User: A phenylalanine juts from a helix at the binding site of my target, the RlpA-like protein double-psi beta-barrel domain-containing protein from Gammaproteobacteria. What does a 72-residue minibinder need there?

Target: MFINIIAEQRMGLPVSGVASTYSDFFLNKMTASGDLYTHTAYTAALLPRERWHAVPLGTKLKLTYQGRSVIVKVNDRGAGDGSMARVLDLSRAAFAYLSGRPINAITDKTAGLITLQSIIVVPASTLQGPVTP

Starting binder: SLEEAMEEIEEYAEKALDDGVITEEEAEEMKKVLKDEFISAVEAGDFDPEEIANFESIYGQIMDYVEWKLNQ

In silico complex, binder last:
């Protein structure tokens, strides 16, 4: 529908898409925002570079996968030139929650990918973390 | 092994960041070497498509980070 296309173009953010999680390589490395990456924060990197201009760092997103929702802060950026069309790289905590898996059961080898069912911009004041009913 | 391929990718990234300079020729050569190591590790083991996609994602994340740091 044209309205959905216009909305996506204005925000530069798809309504769904593939997400991965950060590898252990990134622990304590600086993100685009200047924050250091940790597995325990609720954050995300936006991909690909064509979307960076439309979604400022600090933007809060509500992400939904298989009935679970989490609020993340977009605090990083990725070019996204890999073989998979990813939209976000999620902090380990956010990825674990959405996957219904304990954070310590997820390793770089076992993480896998998830296809987010919903990606929604929420107010900047929204608290990061799991959304409880 | 897949673990060895991941260690080589991480070592390449740390070395590139330490050197502070990557020519396009050097980047393409290292990408080929890492890709060949990845393919060899996958061919030696029985990996499902999700594990392959996950490994490719990590490779992409690391290469994106290196590019970003070197273009600061």
């Amino acid at each position: 529908m044209f309205i959905n296309i216009i909305a996506e173009q204005r925000m530069g953010l798809p309504v769904s898409g593939v997400a991965s999680t950060y590898s252990d390589f990134f622990l304590n490395k600086m993100t685009a925002s200047g924050d250091l990456y940790t597995h325990t924060a609720y954050t995300a990197a936006l991909l690909p570079r064509e979307r960076w201009h439309a979604v400022p760092l600090g933007t809060k997103l509500k992400l939904t996968y298989q009935g679970r929702s989490v609020i993340v802060k977009v605090n990083d950026r990725g070019a996204g030139d890999g073989s998979m069309a990813r939209v976000l790289d999620l902090s380990r905590a956010a990825f674990a929650y959405l996957s219904g898996r304990p954070i310590n059961a997820i390793t770089d080898k076992t993480a896998g990918l998830i296809t987010l069912q919903s990606i929604i911009v929420v107010p900047a004041s929204t608290l990061q973390g799991p959304v409880t009913p | 092994s897949l673990e060895e391929a991941m260690e080589e990718i991480e070592e390449y990234a740390e070395k590139a960041l330490d050197d502070g300079v990557i020519t396009e020729e050097e980047a393409e050569e290292m990408k080929k070497v890492l890709k060949d190591e990845f393919i060899s590790a996958v061919e030696a083991g029985d990996f499902d498509p999700e594990e392959i996609a996950n490994f490719e994602s990590i490779y992409g994340q690391i290469m994106d980070y290196v590019e970003w740091k070197l273009n600061q």

Model: That residue is the target's Phe25, which lies against binder helices 1 and 3. Every structure here is predicted, and binding outcomes are inferred from those models, never measured. Mutations always belong to the binder, and three-letter names to the target unless I say otherwise.

User: Round 1 changes alanine 13 to leucine and asparagine 54 to tyrosine. The alanine touches Phe25, and the asparagine hydrogen-bonds to the backbone of Asp108, Lys109 and Gly112.

Model: Predicted affinity decreases sharply, and no reliable pose emerges. Either larger side chain could crowd a close contact.

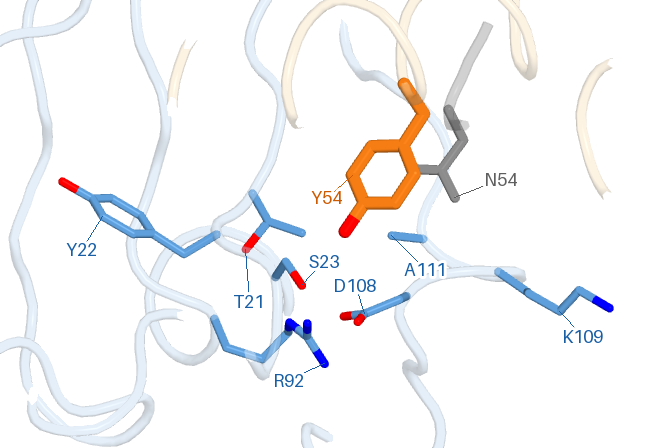
Asparagine 54 to tyrosine near Asp108 and Lys109, with the old side chain gray, the new orange and target residues blue. Only one of the repeated predictions is pictured each time, with dashes for its possible hydrogen bonds; the description keeps to bonds found in a majority of the models.

User: Round 2 makes proline 49 to glutamate and aspartate 64 to asparagine. Only the aspartate has steady contacts, hydrogen-bonding to the backbone of Ala79 and Gly80.

Model: The pair is predicted to impair binding. The binder's placement becomes uncertain, so contacts cannot say which mutation matters.

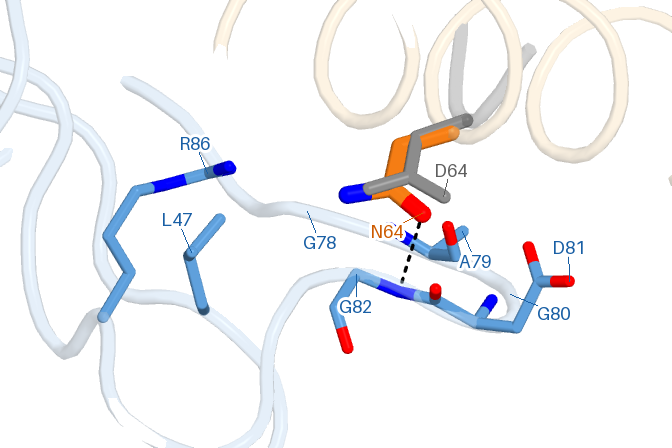
Aspartate 64 to asparagine near Ala79 and Gly80.

User: Round 3 combines methionine 6 to isoleucine, aspartate 36 to glutamate, glycine 60 to aspartate and glutamate 67 to aspartate. Only glutamate 67 has a steady partner, its salt bridge to Arg49.

Model: Predicted affinity increases greatly, and this becomes the current lead. The new aspartate 60 forms a salt bridge with Arg86. Position 67 releases Arg49, which the binder's Asp64 and Trp68 pick up. The new charge pair plausibly helps, as may replacing a flexible glycine within a helix, but no mutation is tested alone.

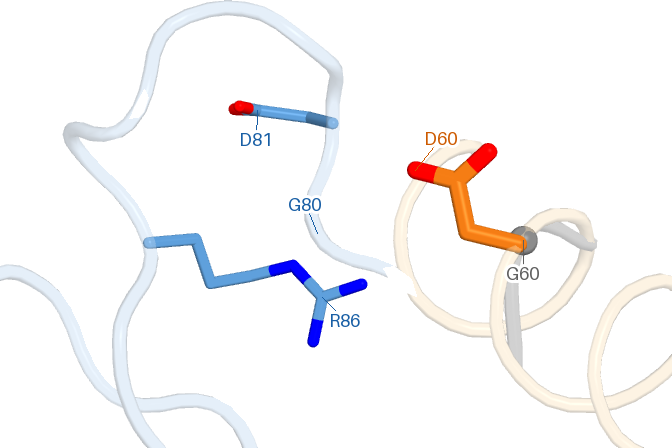
Glycine 60 to aspartate near Gly80, Asp81 and Arg86.

User: Round 4 tries glutamate 3 to arginine and glutamine 61 to glutamate. Position 3 pairs with Lys109, while the glutamine hydrogen-bonds to Asp89 and the backbone of Thr21 and Ser23.

Model: This is predicted to be very damaging, with no dependable pose. Repulsion is a likely cause, since arginine would face Lys109 and glutamate would face Asp89.

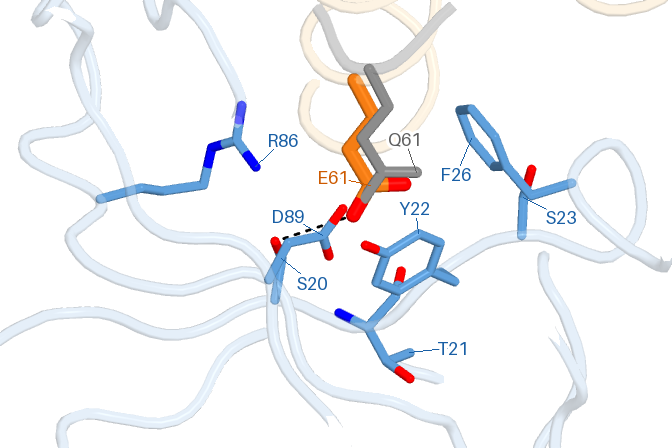
Glutamine 61 to glutamate near Thr21, Ser23 and Asp89.

User: What about those same positions in round 5, with glutamate 3 to tyrosine and glutamine 61 to tyrosine?

Model: Predicted affinity decreases steeply, and the binder finds no clear position. Neither ring adds charge, so both rounds may suffer from losing the original salt bridge or hydrogen bonds.

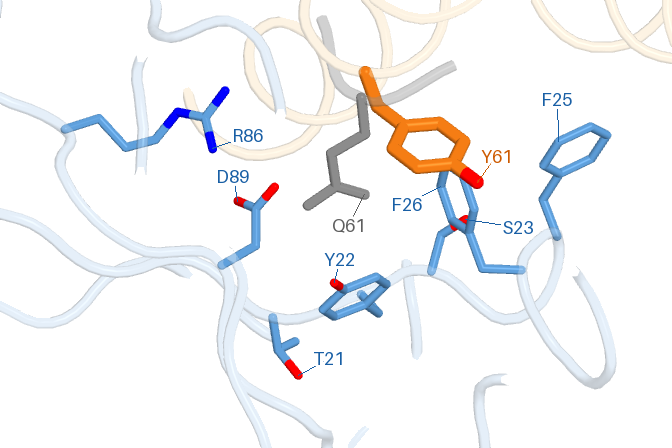
Glutamine 61 to tyrosine, overlaid on the earlier pose near Phe26 and Asp89.

User: Round 6 brings alanine 53 to glutamate, asparagine 54 to tyrosine, aspartate 60 to asparagine and aspartate 64 to asparagine. Their respective partners include Leu113, Gly112, Arg86 and Arg49.

Model: Together they are predicted to impair binding severely. No trustworthy pose remains, perhaps because the arginines lose their acidic partners while tyrosine disrupts backbone hydrogen bonds.

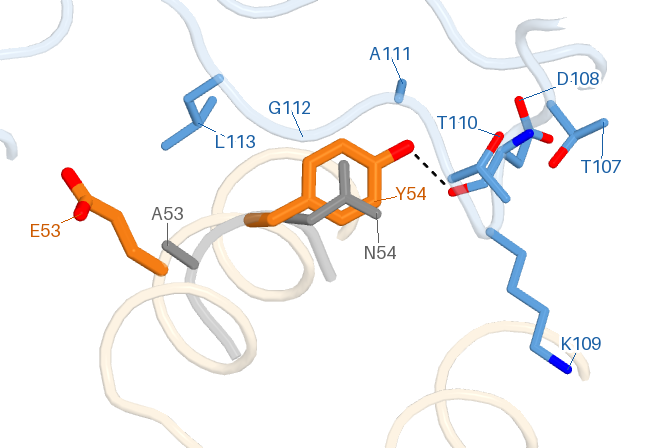
Asparagine 54 to tyrosine and alanine 53 to glutamate near Lys109, Gly112 and Leu113.

User: Round 7 changes alanine 53 to isoleucine and serine 57 to threonine. The alanine grazes Leu113, and the serine rests against Arg86.

Model: These are predicted to improve binding, and both join the current lead. Isoleucine settles against Leu113, while threonine brushes Ser20, Met84, Arg86 and Leu113. The binder's Leu2 also reaches Lys109. Fuller hydrophobic contact probably helps, though the two mutations' effects cannot be separated.

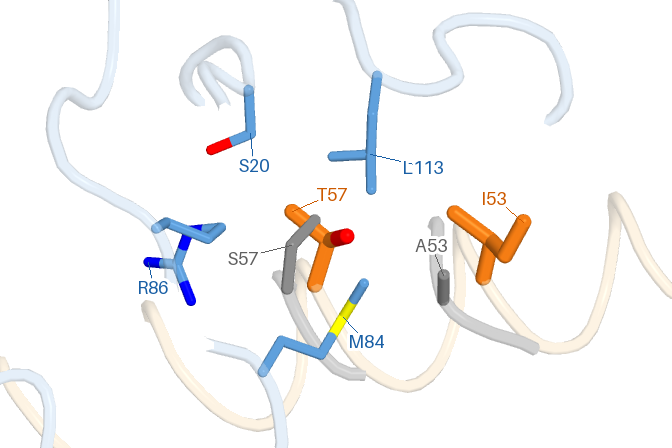
Serine 57 to threonine and alanine 53 to isoleucine near Ser20, Met84, Arg86 and Leu113.

User: Round 8 shortens glutamate 14 to aspartate and isoleucine 58 to valine. The glutamate now has no steady partner, and the isoleucine touches Ser23 and Asp108.

Model: Predicted affinity decreases markedly. Valine keeps both partners and aspartate gains none, so the contacts leave this unexplained.

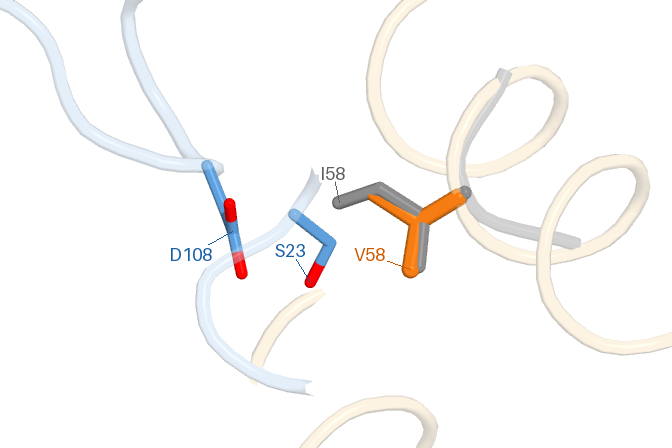
Isoleucine 58 to valine near Ser23 and Asp108.

User: Round 9 makes glutamate 10 to valine, alanine 13 to tyrosine, isoleucine 53 to arginine and tyrosine 65 to isoleucine. Position 53 touches Leu113 and the others surround Phe25, with the tyrosine also reaching Phe26 and Lys29.

Model: The set is predicted to be highly damaging, leaving no credible pose. Reshaping so much of the surface around Phe25 may spoil its fit.

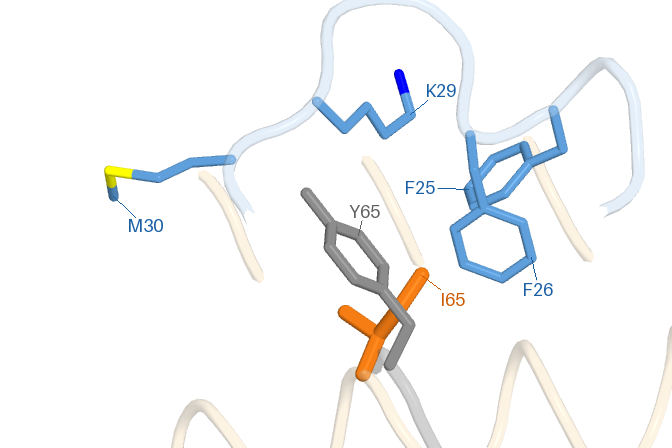
Tyrosine 65 to isoleucine near Phe25, Phe26 and Lys29.

User: Round 10 tries glutamate 3 to histidine, glutamate 10 to tyrosine, alanine 13 to tryptophan and isoleucine 53 to valine. The originals contact Lys109, Phe25 and Leu113.

Model: Predicted affinity decreases greatly, and the pose is unresolved. Large rings may crowd Phe25, and Lys109 would lose its acidic partner.

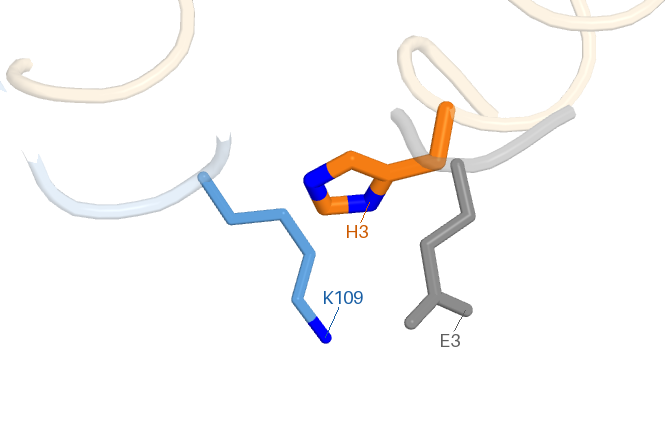
Glutamate 3 to histidine, overlaid on the earlier pose near Lys109.

User: Round 11 combines alanine 13 to histidine, lysine 35 to methionine, glutamate 56 to lysine and threonine 57 to isoleucine. Position 13 touches Phe25, 35 has no partner, 56 touches Met84, and 57 skims the Arg86 area.

Model: This is predicted to impair binding strongly. Histidine meets Phe25 and Lys29, and isoleucine 57 meets Ser20, Arg86 and Leu113. However, lysine 56 only grazes Ser83, and the binder's Ile53 and Ile62 lose Leu113 and Phe26 respectively. The new contacts may displace better ones.

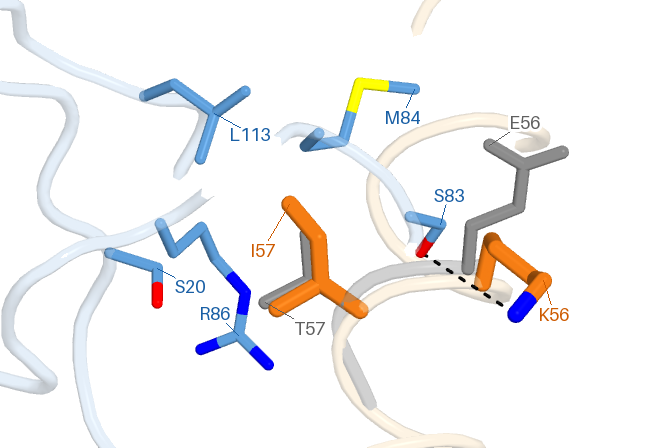
Threonine 57 to isoleucine and glutamate 56 to lysine near Ser83, Met84 and Arg86.

User: Round 12 changes aspartate 18 to alanine, in a loop, and isoleucine 52 to phenylalanine, in helix 3. Neither steadily touches the target.

Model: Predicted affinity decreases. Neither replacement gains a partner, and the binder's Trp68 adds Met30 and Thr31, so the contacts offer no explanation.

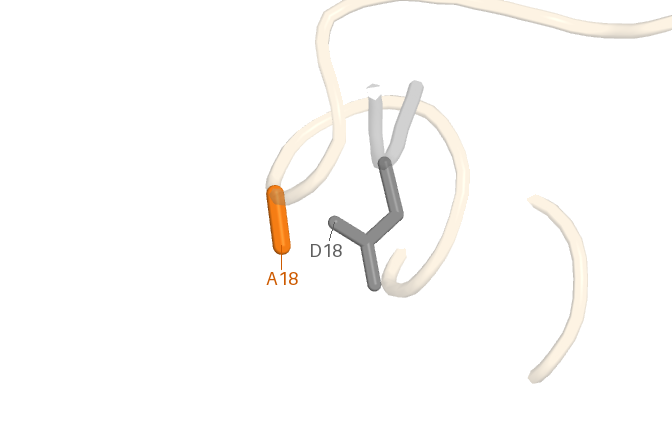
Aspartate 18 to alanine, with no target residue close enough to draw.

User: Round 13 makes glycine 45 to asparagine and aspartate 60 to asparagine. The loop glycine has no partner, while the aspartate touches Gly82 and pairs with Arg86.

Model: A large decrease in affinity is predicted. Asparagine 60 lies against Asp81, and the salt bridge is gone. That suggests the charge matters, although losing the loop glycine could also hurt.

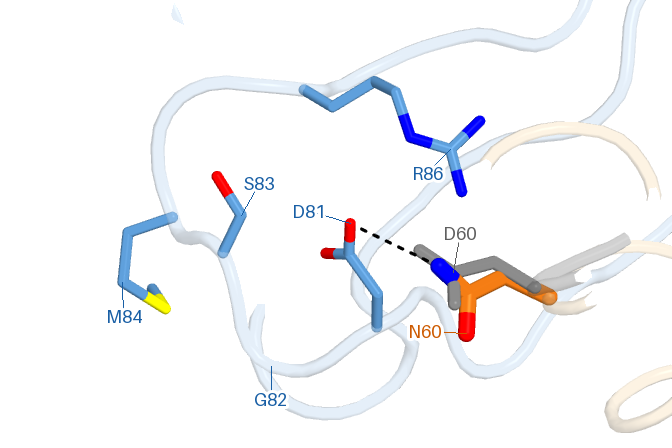
Aspartate 60 to asparagine near Asp81, Gly82 and Arg86.

User: Round 14 brings glutamate 10 to alanine, glutamate 56 to glutamine, threonine 57 to valine and aspartate 64 to glutamine. Their respective contacts include Phe25, Met84, Arg86 and the backbone of Ala79 and Gly80.

Model: These are predicted to be very damaging. Those neighbors remain, but glutamine 64 touches Ala79 and Gly80 without hydrogen-bonding. A short acidic side chain may suit that backbone better.

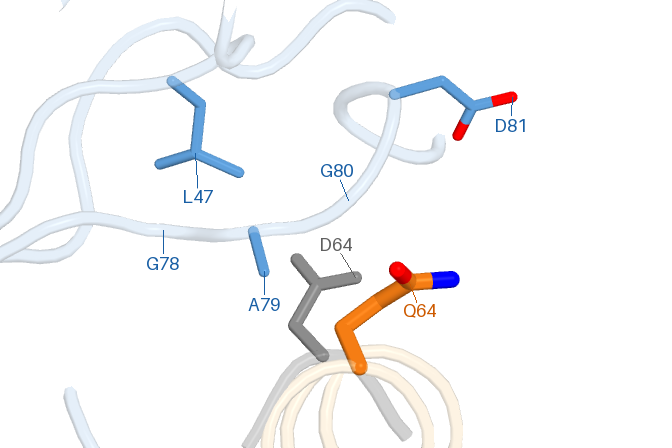
Aspartate 64 to glutamine near Ala79 and Gly80.

User: Round 15 tries glutamate 3 to alanine, glutamate 50 to aspartate, aspartate 60 to arginine and tyrosine 65 to lysine. In order, the originals pair with Lys109, graze Thr110, pair with Arg86 and cover Phe25 and Phe26.

Model: The combination is predicted to impair binding. The pose shifts, with arginine 60 pairing with Asp81 and lysine 65 with Asp89. These bridges apparently fail to offset lost contacts with Lys109 and Leu113 and a positive charge beside Arg86.

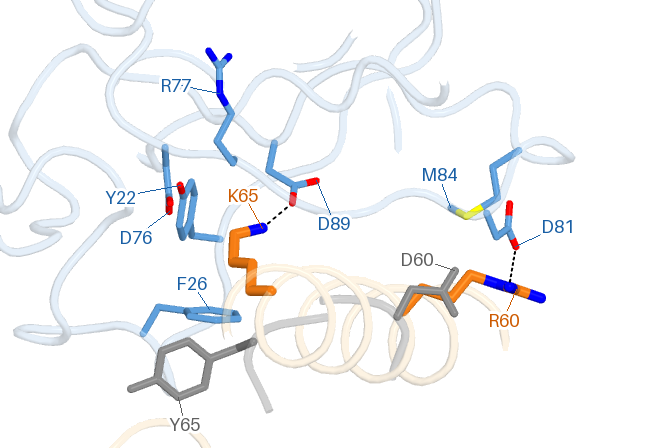
Tyrosine 65 to lysine and aspartate 60 to arginine near Phe26, Asp81 and Asp89.

User: Round 16 changes leucine 2 to asparagine and isoleucine 62 to glycine. The leucine touches Lys109, and the isoleucine touches Phe25 and Phe26.

Model: Predicted affinity decreases drastically, without a reliable pose. Glycine offers the rings no side chain and may also loosen helix 3.

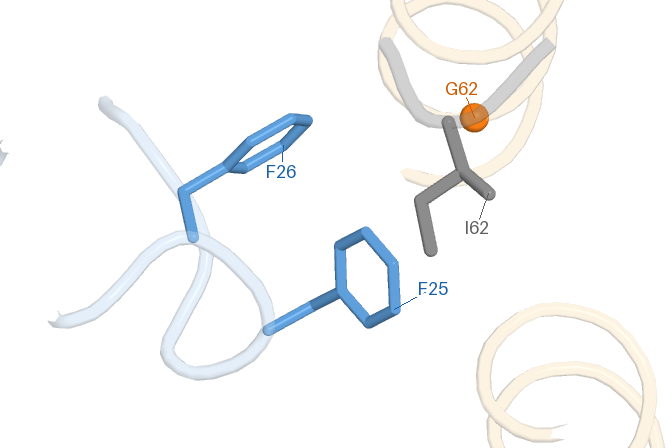
Isoleucine 62 to glycine near Phe25 and Phe26.

User: Round 17 makes isoleucine 6 to valine, where the original brushes Asp108, and isoleucine 62 to leucine, against those same rings.

Model: This is predicted to impair binding severely. Valine loses Asp108, and leucine keeps only Phe25. Position 62 seems to need isoleucine's shape, though valine may share the blame.

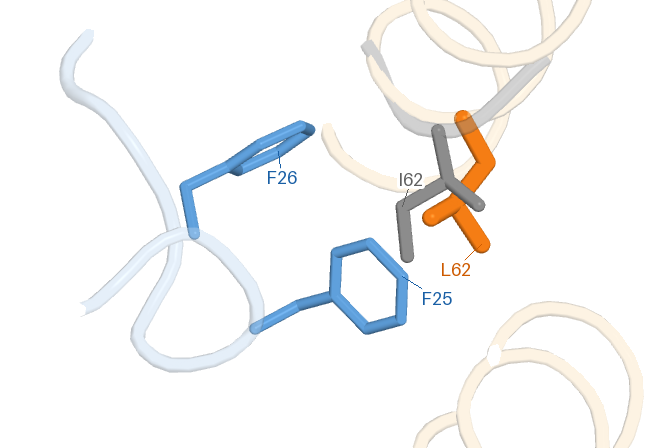
Isoleucine 62 to leucine near Phe25 and Phe26.

User: Round 18 tries glutamate 3 to leucine and glutamate 50 to isoleucine. The first pairs with Lys109, and the second skims Thr110.

Model: Predicted affinity decreases sharply. Leucine has no steady partner, and isoleucine only grazes Lys109. The binder's Glu51 takes over the salt bridge, apparently without making up the loss.

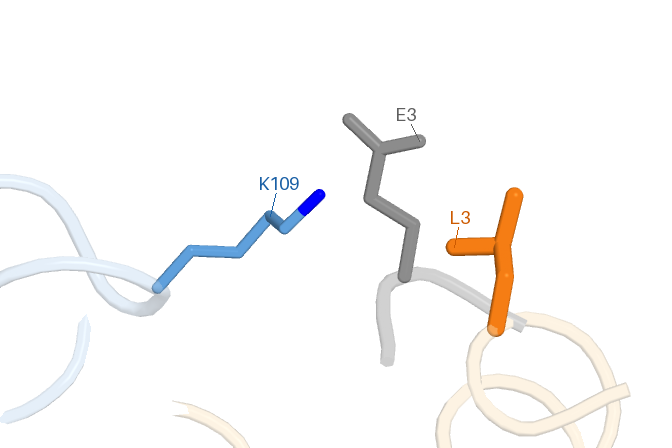
Glutamate 3 to leucine near Lys109.

User: Round 19 changes leucine 2 to tyrosine and asparagine 54 to histidine. The leucine rests on Lys109, and the asparagine hydrogen-bonds to the backbone of Lys109 and Gly112.

Model: The pair is predicted to be highly damaging. Histidine keeps those bonds and tyrosine adds one to the Asp108 backbone, but the binder's Gln61 loses its bond to Asp89. Extra bulk here may disturb the center of the interface.

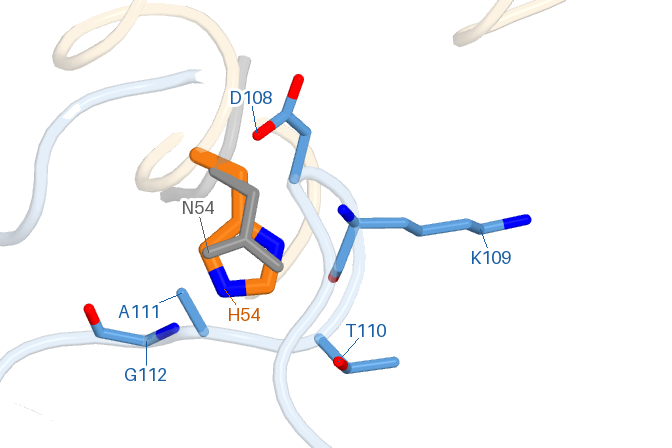
Asparagine 54 to histidine near Lys109, Thr110 and Gly112.

User: Which design comes out best?

Model: The round 7 design, which also carries the round 3 mutations, has a confidently modelled interface and much higher predicted affinity than the start.

Final binder: SLEEAIEEIEEYAEKALDDGVITEEEAEEMKKVLKEEFISAVEAGDFDPEEIINFETIYDQIMDYVDWKLNQ

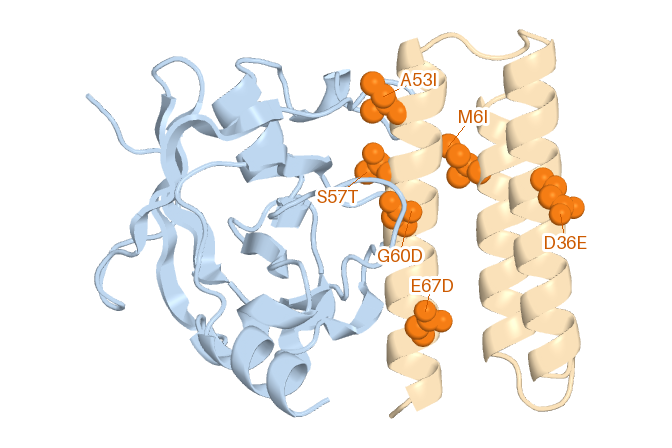
The final complex, with the target pale blue, the binder pale orange and side chains that differ from the start as orange spheres.

User: What does this target want from a binder?

Model: The predictions favor a close hydrophobic fit around Phe25 and Phe26, supplied by the binder's Ile62 and Tyr65 with a small Ala13 alongside. They also favor isoleucine at 53 against Leu113 and at 58 against Ser23 and Asp108.

Around that packing, the binder's Asn54, Gln61 and Asp64 hydrogen-bond to exposed target backbone, while its acidic Glu3 and Asp60 meet the target's Lys109 and Arg86.

Because the mutations come in groups, each preference is an inference. The predictions argue against adding bulk at binder positions 13 and 54, removing those acids, replacing glutamine 61 or reshaping isoleucines 58 and 62, even when the replacement looks conservative or adds contacts.